# A minibinder against a Rieske iron-sulfur protein, mutation by mutation

The surface this binder covers is made mostly of loops, where exposed backbone, two cysteines and a proline lie beside aromatic side chains and several glutamates. It belongs to the ubiquinol-cytochrome c reductase iron-sulfur subunit from Bacillales.

Target sequence: MATYIGPLSELEKGEFPKKVSYKVKIKDAWTEQEIEGFVYINKNKEDNSLLIMSPVCTHLGCIVGEAELEMQKTGIRFFCPCHEGQYDEYGINVGGPPPRPLDIFDSYIQDGNVYIAVLSPIKREE

Starting binder, 63 residues: GEGMSEEELEDLYQYLQYLMEVYGFSYEQARQNYEAYKKMPKEERREMYERMLRRLEAYRRRQ

Computed backbone of the complex, before any changes:
């Protein structure tokens, strides 16, 4: 399922990494539900393409937040509050129990708009 | 039978406040993390909770 996360022109502006929220509607037999989530986005060093990262900790599935400034001084950009998993600004695990980097999403760009398959994260190897 | 004691309810409240205040999570996002946190062995949870409280206090002082 493709989920809209914003126009490419807006996603490429400003500082990185950034937090980008999305909404997806799910319809069942009795109700219509809206799931809210977010991704972290950075730029790949090699080609400056969008690196779209899942905020789901690879240890046990908690949601990671942005590390506080004191942690950032040591290279930690994302911090899992459940078991203190630590990731750098590219989502690479740099401390704590996570066994691998944050998953990423491939993006599809149509008419300047960016879409991701939020239910199909791509595992990155250590 | 999963009624929560008064102490457990206070711990939940503080944990949710920490996640929502410091990381800007929605209530549902904070609850997701709390459910995973609860799966820790009790001794580890106590240590993490104490570190969490110190981080929350430090965050509030900088505001």
């Amino acid at each position: 399922m493709a989920t809209y996360i914003g126009p490419l022109s807006e996603l490429e502006k400003g500082e990185f990494p950034k937090k980008v929220s999305y909404k997806v509607k799910i319809k069942d037999a009795w109700t219509e539900q809206e799931i809210e989530g977010f991704v972290y986005i950075n730029k790949n060093k090699e080609d400056n393409s969008l690196l779209i990262m899942s905020p789901v900790c690879t240890h046990l599935g908690c949601i990671v937040g942005e590390a506080e400034l004191e942690m950032q001084k040591t290279g930690i950009r994302f911090f899992c509050p459940c078991h203190e998993g630590q990731y750098d600004e590219y989502g690479i695990n740099v401390g704590g129990p996570p066994p691998r980097p944050l998953d990423i999403f491939d993006s599809y760009i149509q008419d300047g708009n960016v879409y991701i398959a939020v239910l199909s994260p791509i595992k990155r190897e250590e | 039978g999963e009624g929560m004691s008064e102490e457990e309810l206070e711990d939940l409240y503080q944990y949710l406040q920490y996640l929502m205040e410091v990381y800007g999570f929605s209530y549902e996002q904070a609850r997701q993390n709390y459910e995973a946190y609860k799966k820790m062995p009790k001794e580890e949870r106590r240590e993490m909770y104490e570190r969490m409280l110190r981080r929350l206090e430090a965050y509030r002082r900088r505001q």

All structures and binding effects described here are model predictions, not experimental findings.

The binder has three helices. Helix 1 and the following loop reach target Phe38, Gly65 and Pro81, helix 2 follows target Gly61 to Ile63, and helix 3 pairs arginines with target Glu68 and Glu84. Each round mutates the best design so far, called the parent sequence, and is judged against it.

## Round 1: p.Tyr23Lys

Where p.Tyr23Lys is made, predicted affinity drops. In helix 1, binder Tyr23 rests against target Gly65, whereas lysine forms a salt bridge with target Glu68, and the binder shifts position. An exposed charge pair may be poor compensation for a ring covering backbone. The parent sequence stays.

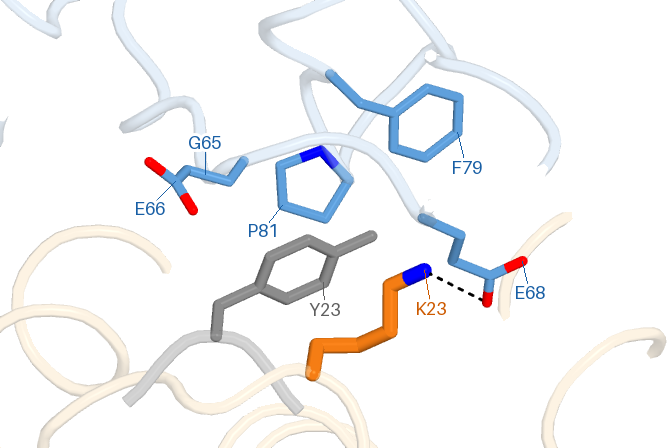
Binder p.Tyr23Lys, with the old side chain gray, the new one orange, and target residues including Gly65 and Glu68 blue. The close-ups each come from a single predicted structure, whose polar contacts are dashed; the text counts only contacts that most of the models share.

## Round 2: p.Gln29Asp, p.Tyr37Ile and p.Arg55Asp

Given these three mutations, the variant is expected to fall far short of the parent sequence in binding. Beforehand, binder Gln29 lies against target Phe38 and Ile63, binder Tyr37 grazes target Cys82, and binder Arg55 contacts target Phe79 while pairing with Glu84. The variant cannot be placed reliably and is dropped. Aspartate near a glutamate suggests repulsion, though any of the mutations could contribute.

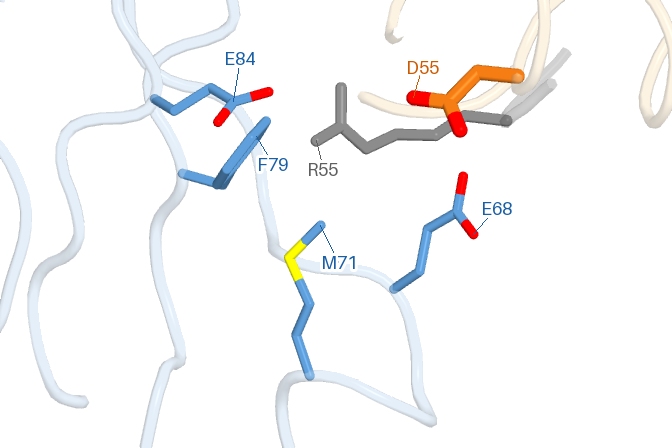
Binder p.Arg55Asp, overlaid on the parent pose, with target Phe79 and Glu84.

## Round 3: p.Tyr15Phe, p.Glu28Arg and p.Tyr37Phe

If these mutations are applied, binding is predicted to rise sharply. In helix 2, binder Tyr37 only brushes target Cys82, but phenylalanine settles against both Cys82 and His83, and its backbone hydrogen-bonds to the histidine. Binder Arg28 bonds to the backbone of target Glu36, where glutamate has no lasting contact. Binder position 15 remains marginal.

Losing a hydroxyl may let ring 37 sit more snugly, but the gain belongs to the trio, which is carried forward.

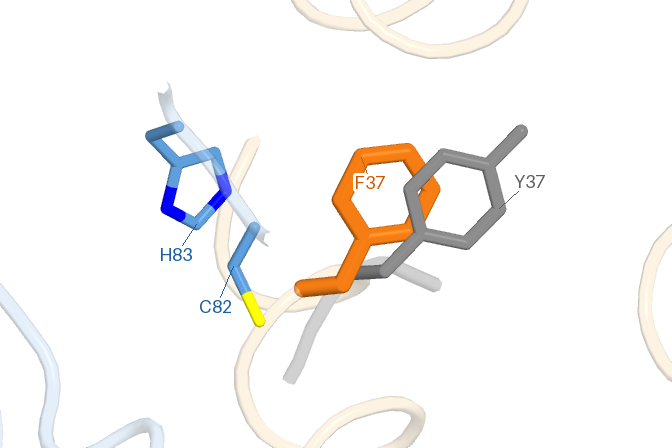
Binder p.Tyr37Phe beside target Cys82 and His83.

## Round 4: p.Leu19Ala, p.Tyr23Leu and p.Phe25Leu

This triple variant is predicted to bind more avidly than the parent sequence. Binder Leu23 keeps tyrosine's contacts with target Gly65 and Pro81, adds target Phe79, and makes a backbone-to-backbone hydrogen bond with target Glu66. Binder Ala19 gives up target Pro81, while binder Leu25, in the loop, keeps target Phe38 and Gly65 but loses Ile63.

Nearby, binder Tyr18 reaches target Phe79, and the backbone of binder Gly24 bonds to target Lys19. Smaller side chains plausibly let the main chain approach more closely. All three mutations enter the parent sequence.

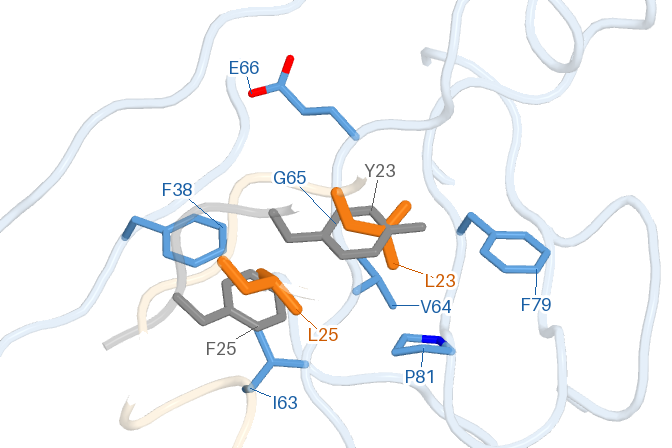
Binder p.Tyr23Leu and p.Phe25Leu with target Phe38, Gly65, Glu66, Phe79 and Pro81.

## Round 5: p.Leu23Met, p.Asn33Tyr and p.Arg51Asn

Consider these three mutations together. Relative to the parent sequence, modelled affinity is greatly lowered. Besides changing binder Leu23, they remove the salt bridge from binder Arg51 to target Glu84 and replace binder Asn33, which nestles among target Cys62, Ile63 and Cys82 and hydrogen-bonds to the Ile63 backbone. Tyrosine may be too large for that niche. No dependable bound arrangement emerges, and the set is discarded.

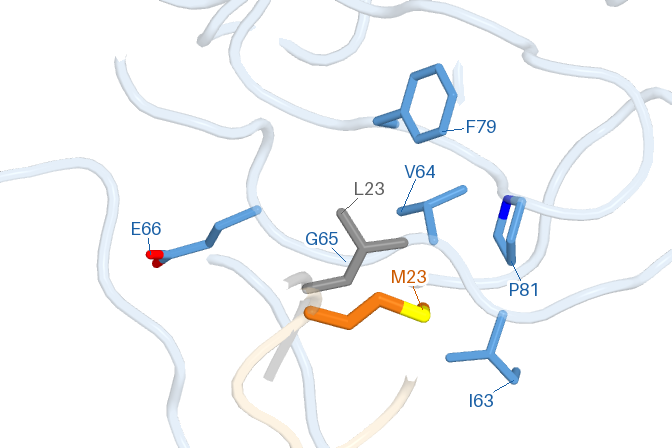
Binder p.Leu23Met near target Gly65, Glu66, Phe79 and Pro81.

## Round 6: p.Leu23Ser, p.Asn33Gln and p.Arg51Lys

Introducing these mutations greatly decreases predicted affinity. Again the binder's placement is uncertain, so new contacts cannot be read. Serine offers little to cover target Phe79 and Pro81, glutamine may overshoot the backbone of target Ile63, and lysine lacks arginine's forked group for target Glu84. Even conservative swaps alter geometry, although their separate costs are unknown here. None is kept.

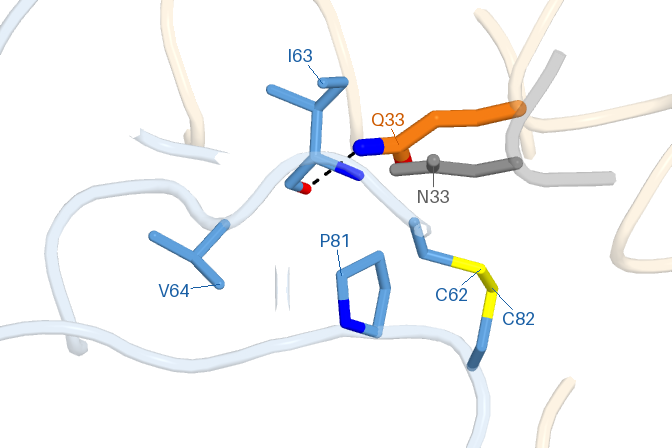
Binder p.Asn33Gln among target Cys62, Ile63, Pro81 and Cys82.

## Round 7: p.Met48Ile

Where p.Met48Ile is made, computed affinity climbs. In helix 3, binder Met48 touches target His83 and Glu84, while isoleucine touches only the glutamate. A salt bridge from binder Arg62 to target Glu70 also disappears. These contacts do not explain the gain, though a less flexible side chain might cost less to immobilize. Ile48 joins the parent sequence.

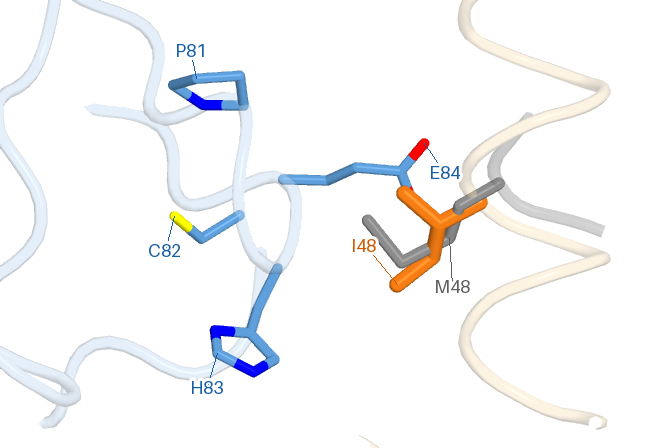
Binder p.Met48Ile beside target His83 and Glu84.

## Round 8: p.Phe15Gly, p.Phe37Trp and p.Arg51Lys

Given this set, binding is expected to fall well below that of the parent sequence. Binder position 15 loses target Pro81, binder position 37 loses target Cys82, and binder Lys51 merely skims target Glu84 instead of forming a salt bridge. Glycine can also destabilize a helix, and tryptophan may not fit where phenylalanine does. Despite some new contacts elsewhere, the parent sequence stands.

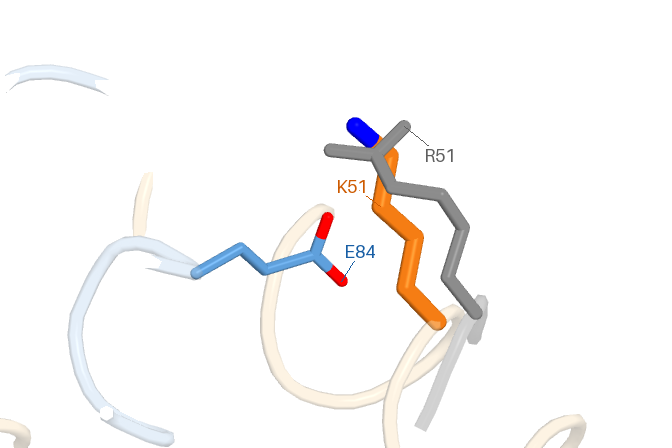
Binder p.Arg51Lys with target Glu84.

## Round 9: p.Tyr34Phe, p.Ala36Lys and p.Arg54Glu

If these mutations are applied, predicted binding stays about flat. Binder positions 34 and 54 have no stable target contact before or after. In helix 2, binder Ala36 lightly touches target Cys62 and Cys82, whereas lysine lies along target Gly61 and Cys62. Meanwhile, binder Asn33 loses target Pro81, so gains and losses may cancel. The variant is not adopted.

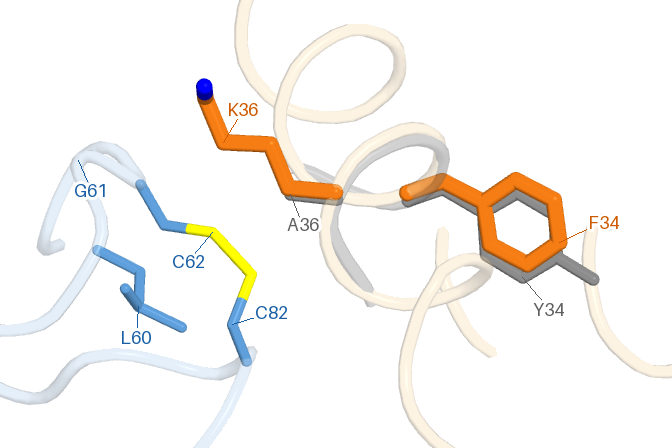
Binder p.Ala36Lys and p.Tyr34Phe with target Gly61, Cys62 and Cys82.

## Round 10: p.Leu9Ala, p.Leu25Ile and p.Ala36Tyr

This variant is expected to bind less avidly than the parent sequence. Binder Leu25 sits against target Phe38 and Gly65, but isoleucine makes only glancing contacts, perhaps because it branches nearer the backbone. Binder Tyr36 reaches target Leu60 and Cys62, while binder Asn33 again loses target Pro81. Binder position 9 stays off the interface. The mutations are left behind.

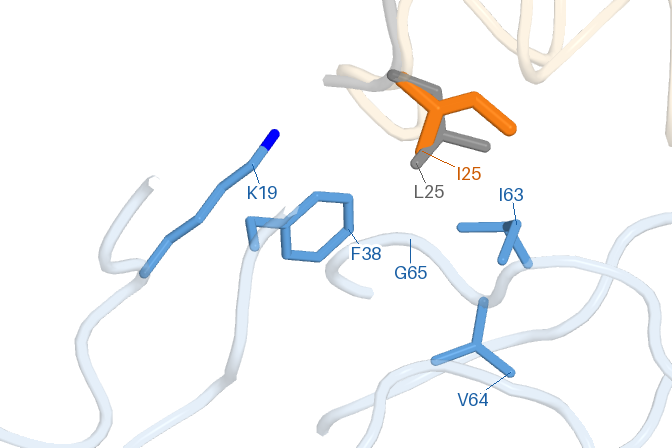
Binder p.Leu25Ile near target Phe38, Ile63, Val64 and Gly65.

## Round 11: p.Phe37Tyr

Consider p.Phe37Tyr alone. Relative to the parent sequence, predicted affinity is lowered. Either ring contacts target Cys82, but with tyrosine, binder Asn33 loses target Pro81 and binder Arg55 loses target Phe79. This reversal isolates one hydroxyl group, which appears to disturb how the wider interface seats. Binder Phe37 is retained.

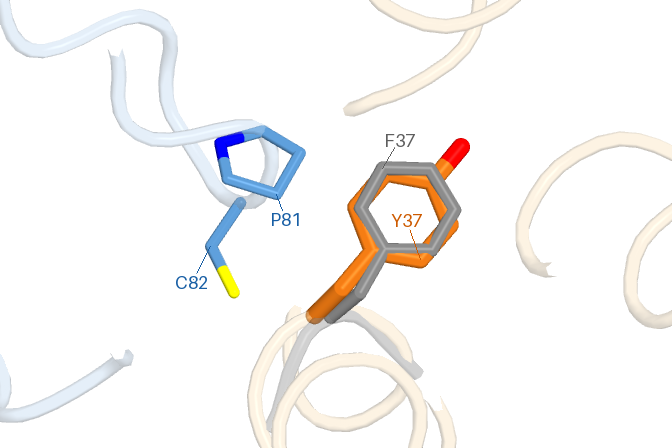
Binder p.Phe37Tyr beside target Pro81 and Cys82.

## Round 12: p.Tyr18Asn, p.Leu23Lys and p.Met40Glu

Introducing this trio sharply decreases modelled affinity. In the parent sequence, binder Tyr18 and Leu23 cover target Phe79 and Pro81, and binder Met40 leans from its loop onto target His83. Polar and charged replacements probably suit these surfaces poorly because burying them means stripping away water. The variant has no trustworthy pose in which to check this, and it is dropped.

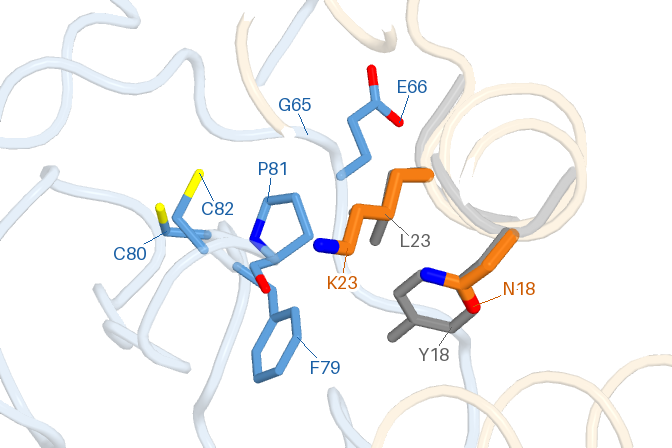
Binder p.Leu23Lys and p.Tyr18Asn, overlaid on the parent pose, with target Gly65, Phe79 and Pro81.

## Round 13: p.Tyr34Phe, p.Ala36Pro and p.Met40Leu

Where these mutations are made, predicted affinity plunges. Binder Leu40 keeps target His83, binder Pro36 firms up a faint contact with target Cys62, and binder position 34 stays clear. Binder Asn33 loses target Pro81, but that also happens in round 9, so contacts explain little. Proline, lacking a backbone amide hydrogen, may distort helix 2. The parent sequence is unchanged.

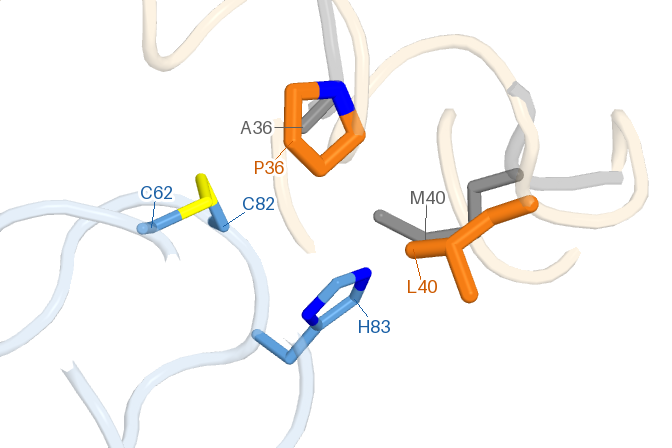
Binder p.Met40Leu and p.Ala36Pro with target Cys62, Cys82 and His83.

## Round 14: p.Asn33Phe, p.Phe37Met and p.Met40Leu

Given these mutations, the variant is expected to trail the parent sequence by a wide margin. They replace the binder's amide facing target Ile63, its ring on target Cys82 and its methionine on target His83, and no convincing complex results. A phenylalanine side chain cannot supply asparagine's hydrogen bond, which is one plausible cause. Nothing carries forward.

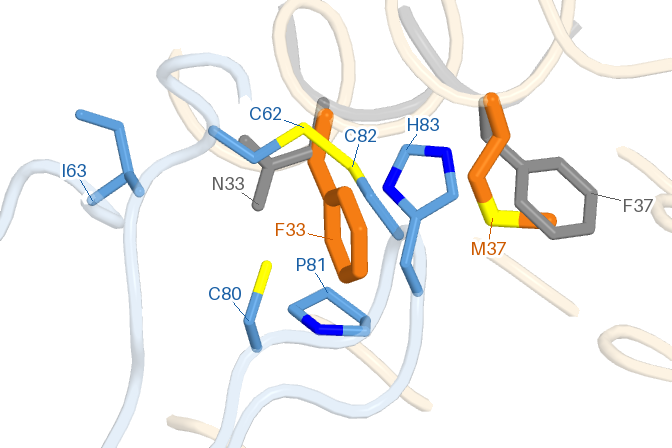
Binder p.Asn33Phe and p.Phe37Met, overlaid on the parent pose, with target Ile63, Cys82 and His83.

## Round 15: p.Val22Ala, p.Arg28Lys and p.Glu44Ile

If this set is applied, binding is predicted to go down. Binder position 22 grazes target Glu66 and Glu68 either way, and binder position 28 now has no lasting contact as arginine or lysine. Binder Ile44 loses glutamate's faint touch on target His83. Such small differences leave the decline unexplained. The parent sequence stays.

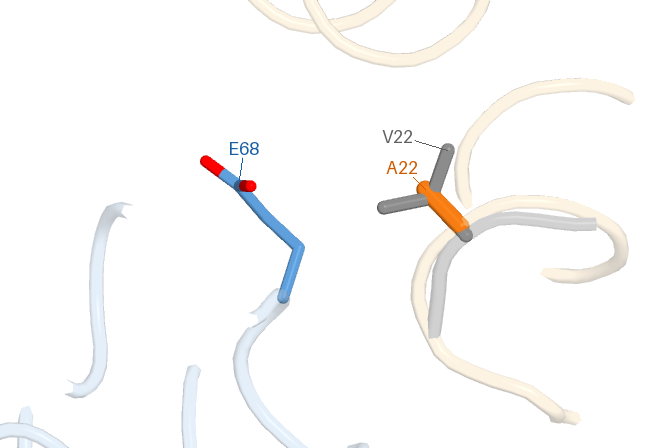
Binder p.Val22Ala near target Glu68.

## Round 16: p.Arg28Glu, p.Phe37Tyr and p.Lys39Gln

This variant is predicted to bind far less avidly than the parent sequence. Binder Glu28 brings a like charge near target Glu36, binder Tyr37 lets go of target Cys82, and binder Asn33 loses target Pro81 and Cys82. Binder position 39 has no persistent contact in either form. Repulsion may compound the hydroxyl's cost from round 11. The set is discarded.

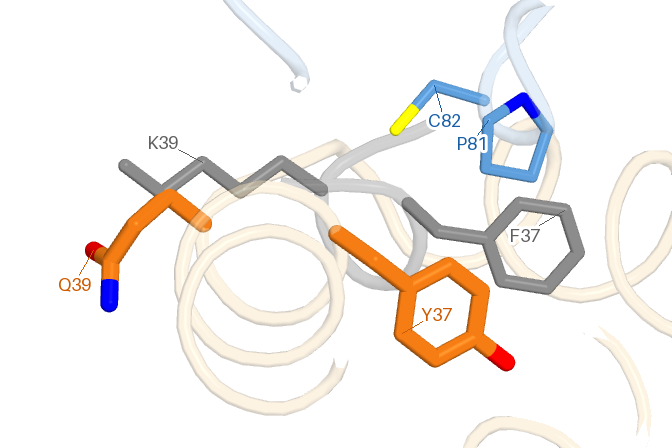
Binder p.Phe37Tyr and p.Lys39Gln with target Pro81 and Cys82.

## The final design

The best design is the one made in round 7, and it is predicted to bind far better than the start. It carries p.Tyr15Phe, p.Leu19Ala, p.Tyr23Leu, p.Phe25Leu, p.Glu28Arg, p.Tyr37Phe and p.Met48Ile, and its interface is modelled with confidence.

Final binder: GEGMSEEELEDLYQFLQYAMEVLGLSYRQARQNYEAFKKMPKEERREIYERMLRRLEAYRRRQ

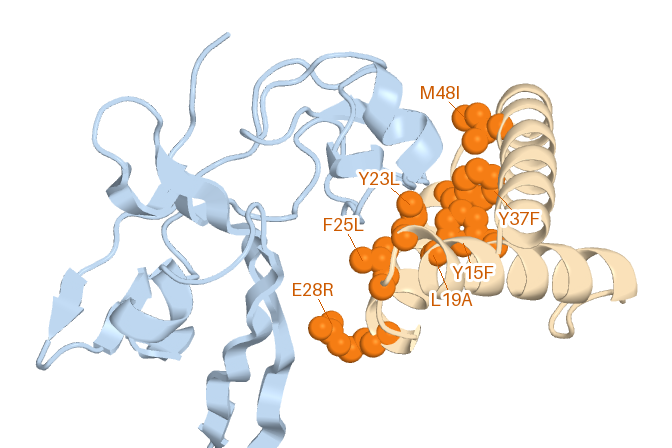
The final complex, with the target pale blue, the binder pale orange, and side chains that differ from the start as orange spheres.

## What this target wants from a binder

The predictions favor largely nonpolar cover over target Phe38, Gly65, Phe79 and Pro81, supplied by binder Phe15, Tyr18, Leu23 and Leu25, with room for backbone hydrogen bonds to target Lys19 and Glu66. At the centre, they favor a short amide, binder Asn33, facing the backbone of target Ile63. Every variant replacing it loses a reliable pose, though each carries other mutations too.

Single mutations give the clearest preferences: phenylalanine over tyrosine at binder position 37, against target Cys82, and isoleucine over methionine at binder position 48. The favored design also keeps binder Met40 on target His83, and pairs binder Arg51 and Arg55 with target Glu84 and binder Arg62 with target Glu68.

The predictions disfavor lysine at binder position 23. More tentatively, because the mutations come in groups, they argue against acids at binder positions 28 and 55, larger side chains at 33, and glycine at 15 or proline at 36 within the helices.